# Sequence variants of a minibinder against a DUF2004 protein

The target was a DUF2004 domain-containing protein from Planctomycetota, or possibly one domain of it: MDRVFEGHGIRFEYPDDWILHEQSSAEEITLTVHSPDTSFWSLTLIFDRPDPQRVLDTVLDTFREEYTEIDVYPSDVRLNDQPTLACELDFVCHELLGSAFLRAVATPDFTLFVLYQGADLELDERQPLLEKVTGSLTWETDSEELSDESPWRDIV

The starting design was a 92-residue minibinder: MSEEEKEEEEIKKQKEELRKLFDEAMEKAKKKGVLKKEKLEKAKKYFHIKPMFIMALIFESFDKEYFKKTAKSLKKKLKELIKEVEEMEEEQ

Predicted structure:
């Protein structure tokens, strides 16, 4: 991993021959990293902080509407050492098999959503890199302790 | 018609237009044999564009401006894809 993105309160690493795009607004930020092939990795930060389950459900509903056949498998995975709502899905896109990996988690500052995917024919080679990008993702987790309203009233 | 209703109608038209362009690209790609499993290299552009449309659909409810900007970019990419597919020779 030769490149680092750092901004918006998050940090991740990605291969130097992958291309990063950022699309930002007041309501959300999407960072997408494209491999030279069909695979890509994406991270979305939603500042209105919707429930991670609602985000995941919206994503699944969109996949079901746009693809005629999907299979969904729950996953037990972590981001930044925190549990996530996660699943893997398999889809058929006009005779091509693809897989997508979804992870959603709430933070004090935003709801964080990771999606990475690729064609199944590529994933034997590309999935380890996609998982390394995912495993490199970090953000600050201890800032909520600094927002205490009354420190001495709650000591006991 | 309120400004919010005009914006929602614009987004609906963009969705319809993108779906029509996807249908056209898919029909032409099938006729050229581009979507066969052994032709992954030729299917790459489709796999890039379709997921971006899905992302835009997912997050339209959170950010309508994000969708509108993304939809304009996808329309251009789909038109380019259709032209590239039309120029391909058919393969056995």
């Amino acid at each position: 991993m030769d490149r680092v993105f750092e901004g918006h309160g998050i940090r991740f690493e990605y291969p130097d021959d992958w291309i990063l795009h950022e699309q930002s607004s007041a309501e959300e930020i999407t960072l997408t990293v494209h491999s030279p092939d069909t695979s890509f990795w994406s991270l979305t930060l939603i500042f209105d902080r919707p429930d991670p389950q609602r985000v995941l459900d919206t994503v699944l509903d969109t996949f079901r509407e746009e693809y005629t056949e999907i299979d969904v498998y729950p996953s037990d995975v972590r981001l930044n050492d925190q549990p996530t709502l996660a699943c893997e899905l398999d889809f058929v896109c006009h005779e091509l098999l693809g897989s997508a990996f979804l992870r959603a988690v709430a933070t004090p500052d935003f709801t964080l959503f990771v999606l990475y995917q690729g064609a199944d024919l590529e994933l034997d080679e590309r999935q380890p890199l996609l998982e390394k990008v995912t495993g490199s993702l970090t953000w600050e987790t201890d800032s909520e302790e600094l927002s205490d309203e009354s420190p001495w009233r709650d000591i006991v | 018609m309120s400004e919010e209703e005009k914006e929602e109608e614009e987004i609906k038209k963009q969705k319809e237009e993108l779906r029509k362009l996807f249908d056209e690209a898919m029909e032409k790609a099938k006729k050229k044999g581009v979507l066969k499993k052994e032709k992954l290299e030729k299917a790459k552009k489709y796999f890039h564009i379709k997921p971006m449309f899905i992302m835009a659909l997912i997050f339209e409810s959170f950010d309508k401006e994000y969708f509108k900007k993304t939809a304009k970019s996808l329309k251009k990419k789909l038109k380019e894809l259709i032209k590239e597919v039309e120029e391909m020779e058919e393969e056995q």

The site spanned target strands, a neighbouring helix and several loops. It combined hydrophobic residues, such as F40, I46, F63 and L96, with acidic ones, such as E28, D37 and E66. The binder met it mainly through helix 2, with further contacts from helices 1 and 3 and the connecting loops.

All structures and outcomes were computed rather than measured, with each mutation's effect inferred from a model's assessment of the interface. Each round made one mutation in the parent sequence, meaning the best design up to that point.

Round 1. T70S, in binder helix 3, was predicted to be tolerated. Threonine and serine both hydrogen-bonded to target Q23, suggesting that the methyl group of threonine added little. Elsewhere, binder K44 and Y46 lost their packing against target T38 and C93, respectively, at no evident cost. With nothing gained, the parent sequence kept T70.

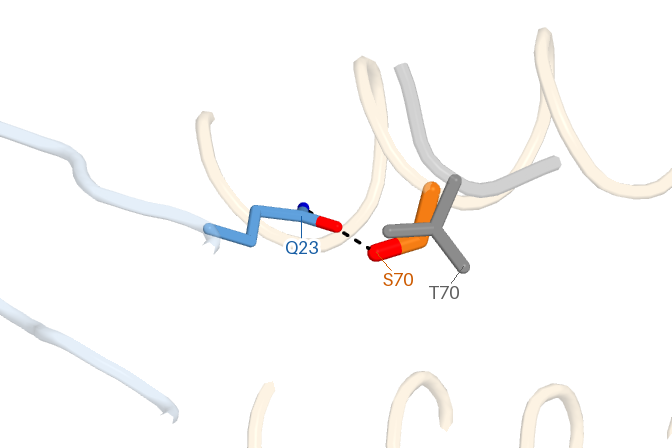
T70S beside target Q23, with the old side chain in gray, the new one in orange and the target residue in blue. Only one of the repeated predictions is pictured each time, with dashes for its possible hydrogen bonds; a bond that most other predictions lack is treated as absent in the text.

Round 2. K36I, in the loop between binder helices 1 and 2, underperformed in silico. The lysine had only grazed target L96, yet the isoleucine variant could not be placed on the target with confidence. So slight a contact did not explain the result, although a hydrophobic, beta-branched residue may have suited the loop poorly. K36 stayed.

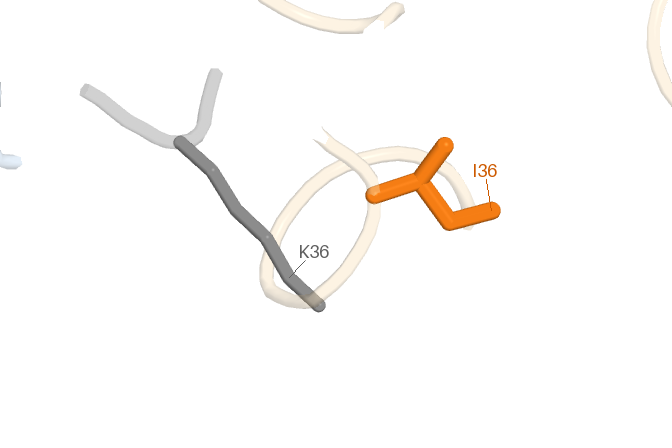
K36I, with the variant laid onto the parent's pose and no target residue near enough to draw.

Round 3. With F47K in helix 2, the binder came out behind in the prediction. The phenylalanine had rested against target T38, L96 and A119, whereas the lysine variant had no reliable binding geometry. Putting a charge in place of a broad ring probably left this largely nonpolar patch without a suitable partner. The mutation was dropped.

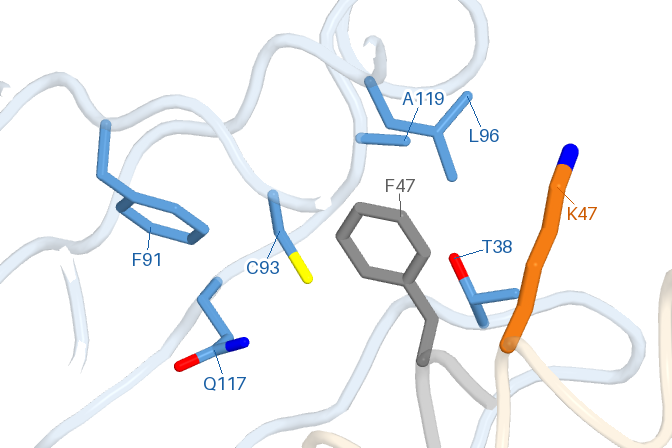
F47K among target T38, F91, C93, L96, Q117 and A119.

Round 4. R19K, in binder helix 1, was predicted to be damaging. Arginine had formed a salt bridge with target E66, and with lysine the arrangement of the complex became uncertain. Positive charge alone was apparently insufficient, perhaps because arginine reaches farther and can offer a carboxylate two hydrogen bonds at once. The parent sequence retained R19.

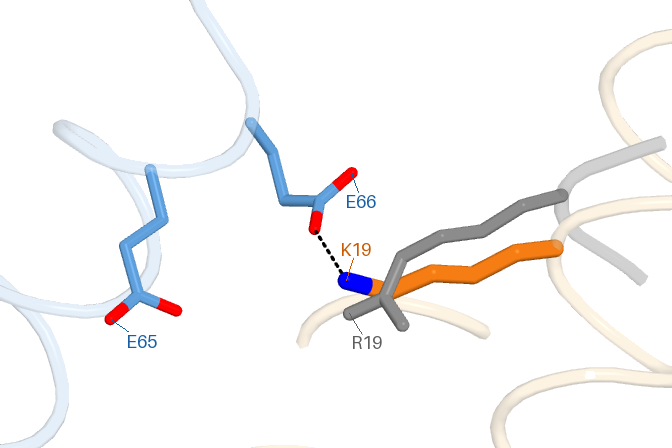
R19K next to target E65 and E66.

Round 5. The helix 2 mutation M52T underperformed the parent sequence in silico and was set aside. Methionine had lain against H34 on a target strand, but the threonine variant yielded no dependable model of the complex. The shorter side chain may have failed to reach the histidine, and its beta branch is also less comfortable in a helix.

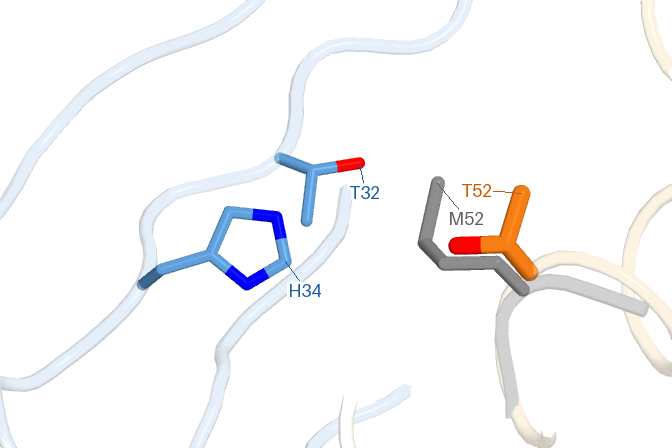
M52T with target T32 and H34.

Round 6. F59H, farther along helix 2, came out far ahead in the prediction. Phenylalanine had packed against target E28, T44, I46 and F113. Histidine gave up the last two, kept the first two, reached target T30 and added a hydrogen bond to E28. A ring with polar nitrogens probably suited this group of a carboxylate and two hydroxyls better than a hydrocarbon ring did. Binder K50 also gained packing against target E66, as did binder F62 against target T58, while binder Y46 lost touch with target C93. F59H entered the parent sequence.

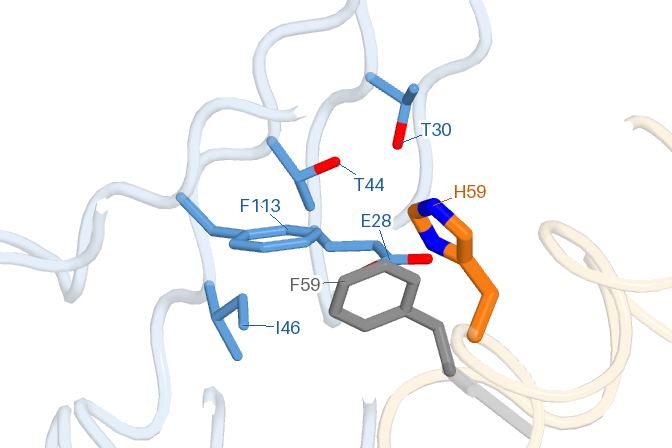
F59H among target E28, T30, T44, I46 and F113.

Round 7. In helix 3, Y66S was predicted to be damaging. The tyrosine had covered target Q23 and T30, while serine made only a backbone hydrogen bond to Q23. Binder H59 also lost its packing against target T44. New hydrogen bonds ran from binder K69 to the backbone of target S24 and from binder T70 to target Q23, but they apparently could not replace the aromatic packing. The binder kept Y66.

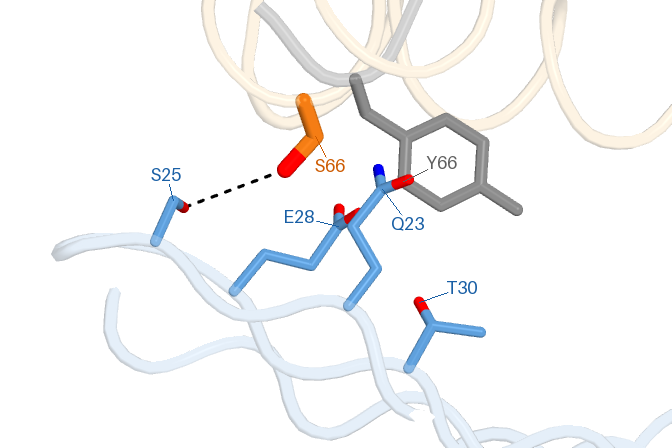
Y66S near target Q23, S25, E28 and T30.

Round 8. F53H, in helix 2, fell far behind in the prediction and was not adopted. The phenylalanine had made only marginal contact with target E66, and the histidine variant had no trustworthy placement. The contacts did not account for so large a loss. One possibility was that the hydrophobic ring supported the binder's own fold in a way that histidine could not.

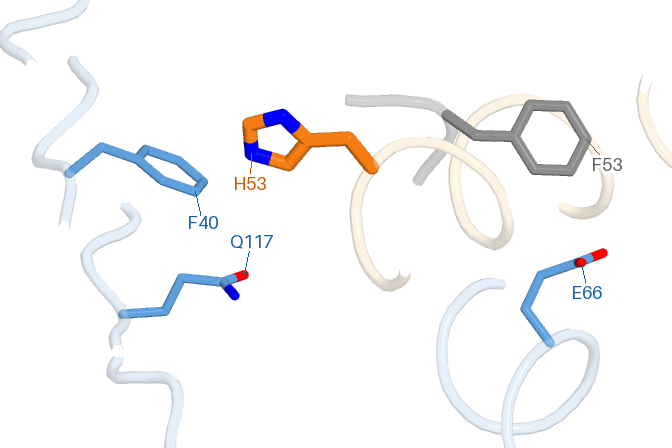
F53H, with the variant laid onto the parent's pose, alongside target F40, E66 and Q117.

Round 9. D63R, in the loop after helix 2, underperformed by a wide margin in silico. The aspartate had hydrogen-bonded to target S25 and sat against target E27 and E28 despite sharing their charge. Arginine would seem to complement those glutamates, yet it left the binder's position unresolved. The short aspartate's hydrogen bond, or its influence on the loop's shape, may have mattered more than charge pairing. Binder D63 remained.

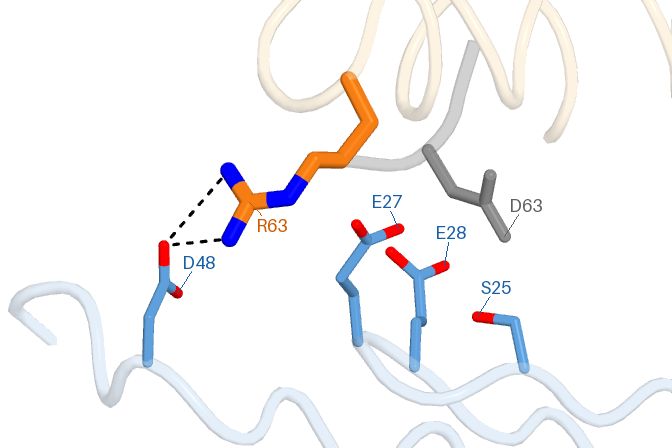
D63R with target S25, E27, E28 and D48.

Round 10. K39Q, in the loop before helix 2, came out level in the prediction. Neither lysine nor glutamine made a consistent contact with the target, which fitted the indifference to losing this charge. Binder K50 lost its packing against target E66 without apparent consequence. The parent sequence was unchanged.

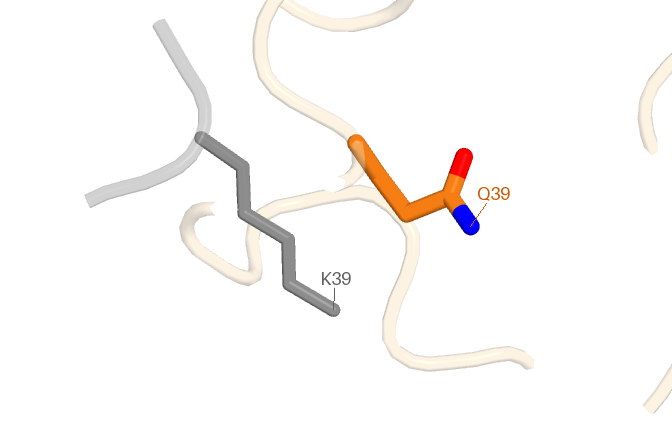
K39Q, with the parent binder laid onto the variant's pose and no target residue near enough to draw.

Round 11. P51G, within helix 2, was predicted to be advantageous. Proline had packed against target F40 and Q117, which glycine merely brushed. Around it, however, binder A43 now met target L96, binder Y46 regained target C93, and binder K44 formed a salt bridge with target E122. Binder L40 and K50 lost packing against target L121 and E66, respectively. Because proline constrains a helix and lacks a backbone hydrogen-bond donor, its removal may have let the start of helix 2 settle better on the target. P51G joined F59H in the parent sequence.

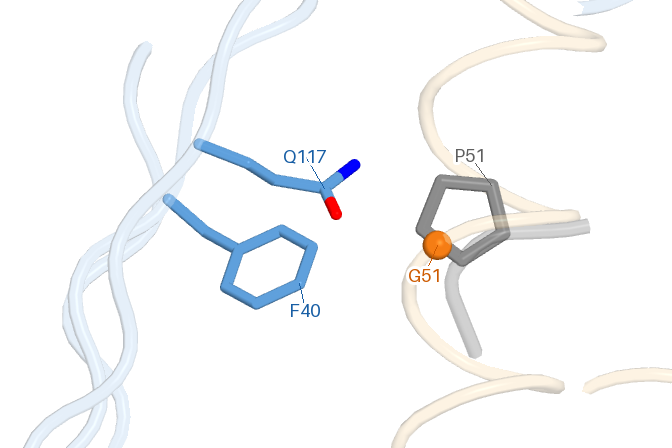
P51G facing target F40 and Q117.

Round 12. I58E, also in helix 2, put the design behind in the prediction. Glutamate touched the same residues on the target helix as isoleucine, V59 and T62. Binder M55 even gained packing against target S42, and binder H59 a hydrogen bond to target T30. The likely cost was holding a carboxylate, partly stripped of water, against a mostly nonpolar surface. The isoleucine was retained.

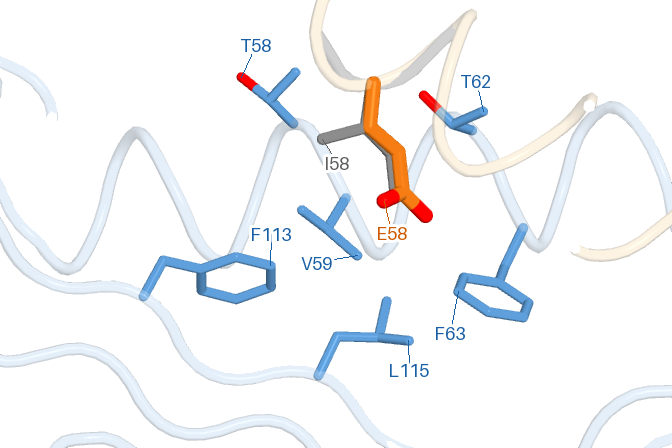
I58E among target T58, V59, T62, F63, F113 and L115.

Round 13. At the end of helix 2, F62L was predicted to be tolerated. Phenylalanine had contacted target I46, P50 and V55. Leucine kept I46, leaned against target E27 and E28, and made a backbone hydrogen bond to target S25. Among other shifts, binder D63 switched its hydrogen bond from target S25 to Q23, binder H59 gained one to target T30, and binder H48 lost one to target H34. These exchanges seemed to balance, and the binder kept F62.

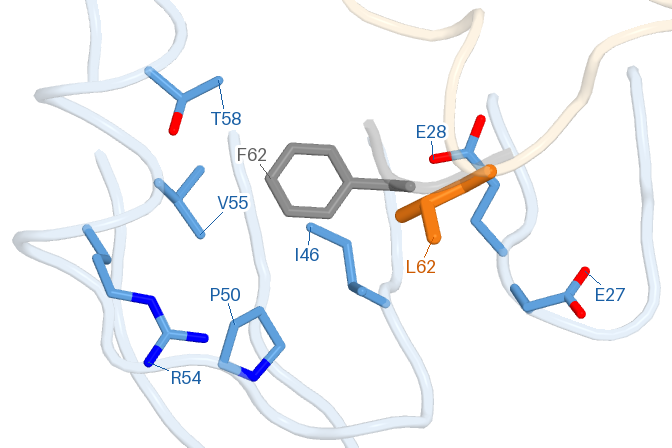
F62L with target E27, E28, I46, P50, R54, V55 and T58.

Round 14. K39R, in the loop before helix 2, matched the parent sequence in silico and was not carried forward. In this parent, the lysine formed a salt bridge with target E95, and arginine preserved it. Together with the earlier glutamine result, this suggested a position that accepted several long polar side chains.

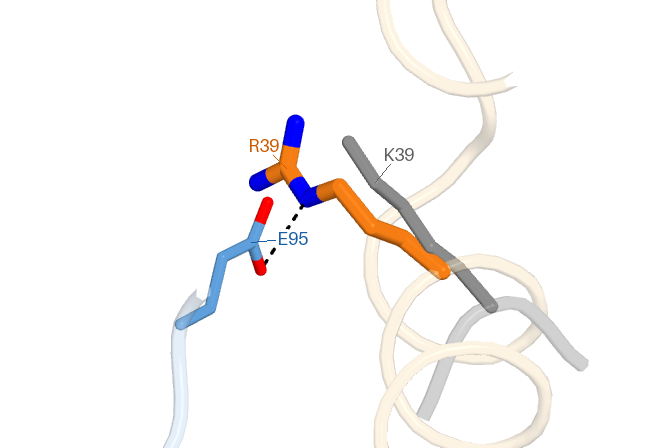
K39R beside target E95.

Round 15. The helix 3 mutation K69S came out neither ahead nor behind in the prediction. Lysine had scarcely reached target Q23, whereas serine hydrogen-bonded to it. A bond of this kind may bring little net benefit when both partners could bond to water instead. The parent sequence kept K69.

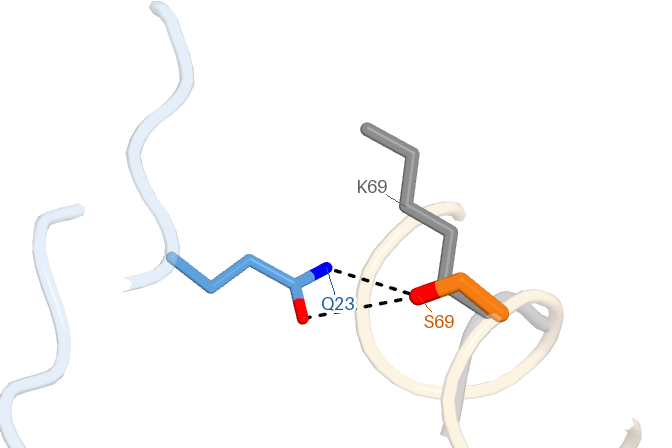
K69S next to target Q23.

Round 16. I54V, in the middle of helix 2, was predicted to be tolerated. Although one carbon smaller, valine lay against the same target residues as isoleucine: F63, E66 and Y67. Binder K50 gained packing against target E66, and binder I58 against target F63, so the neighbours may have made up for the lost volume. I54 stayed in place.

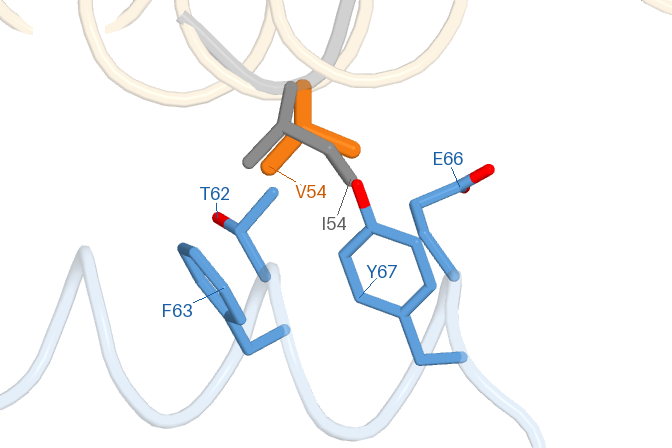
I54V among target T62, F63, E66 and Y67.

Round 17. K42F, near the start of helix 2, outperformed the parent sequence in silico and was adopted. Neither residue made a lasting contact with the target. Nearby, binder K44 gained packing against target D37 and lost its salt bridge with target E122. These changes did not clearly explain the gain, which may have come from steadier packing within the binder.

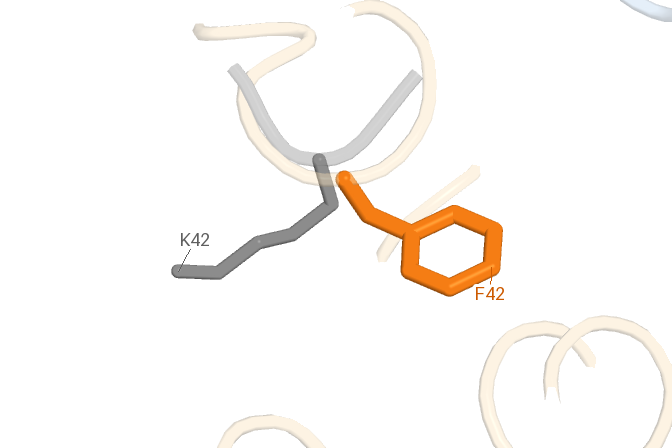
K42F, with no target residue near enough to draw.

The best design overall carried F59H, P51G and K42F. It came out far ahead of the starting design in the prediction, with a confidently modelled interface.

Its sequence was: MSEEEKEEEEIKKQKEELRKLFDEAMEKAKKKGVLKKEKLEFAKKYFHIKGMFIMALIHESFDKEYFKKTAKSLKKKLKELIKEVEEMEEEQ

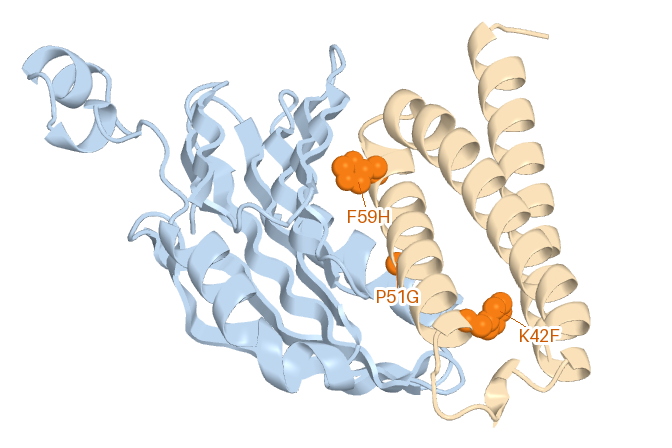
The whole final complex, with the target in pale blue, the binder in pale orange and the side chains that differ from the start as orange spheres.

Against this target, the predictions favored a helix 2 with a largely hydrophobic face. Binder F47 was best left aromatic against target L96 and A119, binder M52 long and nonpolar against target H34, and binder I58 uncharged against target V59 and T62. Binder positions 54 and 62 also lined the interface but accepted somewhat smaller hydrophobic side chains. At binder position 59, beside target E28, T30 and T44, a hydrogen-bonding histidine was strongly preferred to phenylalanine.

Around that helix, the predictions favored binder R19 for its salt bridge to target E66, binder D63 beside target S25, and the ring of binder Y66 over target Q23 and T30. Binder positions 39, 69 and 70 tolerated the polar alternatives tried. Some binder residues with little or no target contact mattered too, with K36, F42, G51 and F53 each preferred to its alternative. The changes to avoid, by these predictions, were adding charge to the hydrophobic face, shortening binder residues 19, 52 or 66, keeping proline at position 51, and placing arginine at position 63 merely because the nearby target surface was acidic.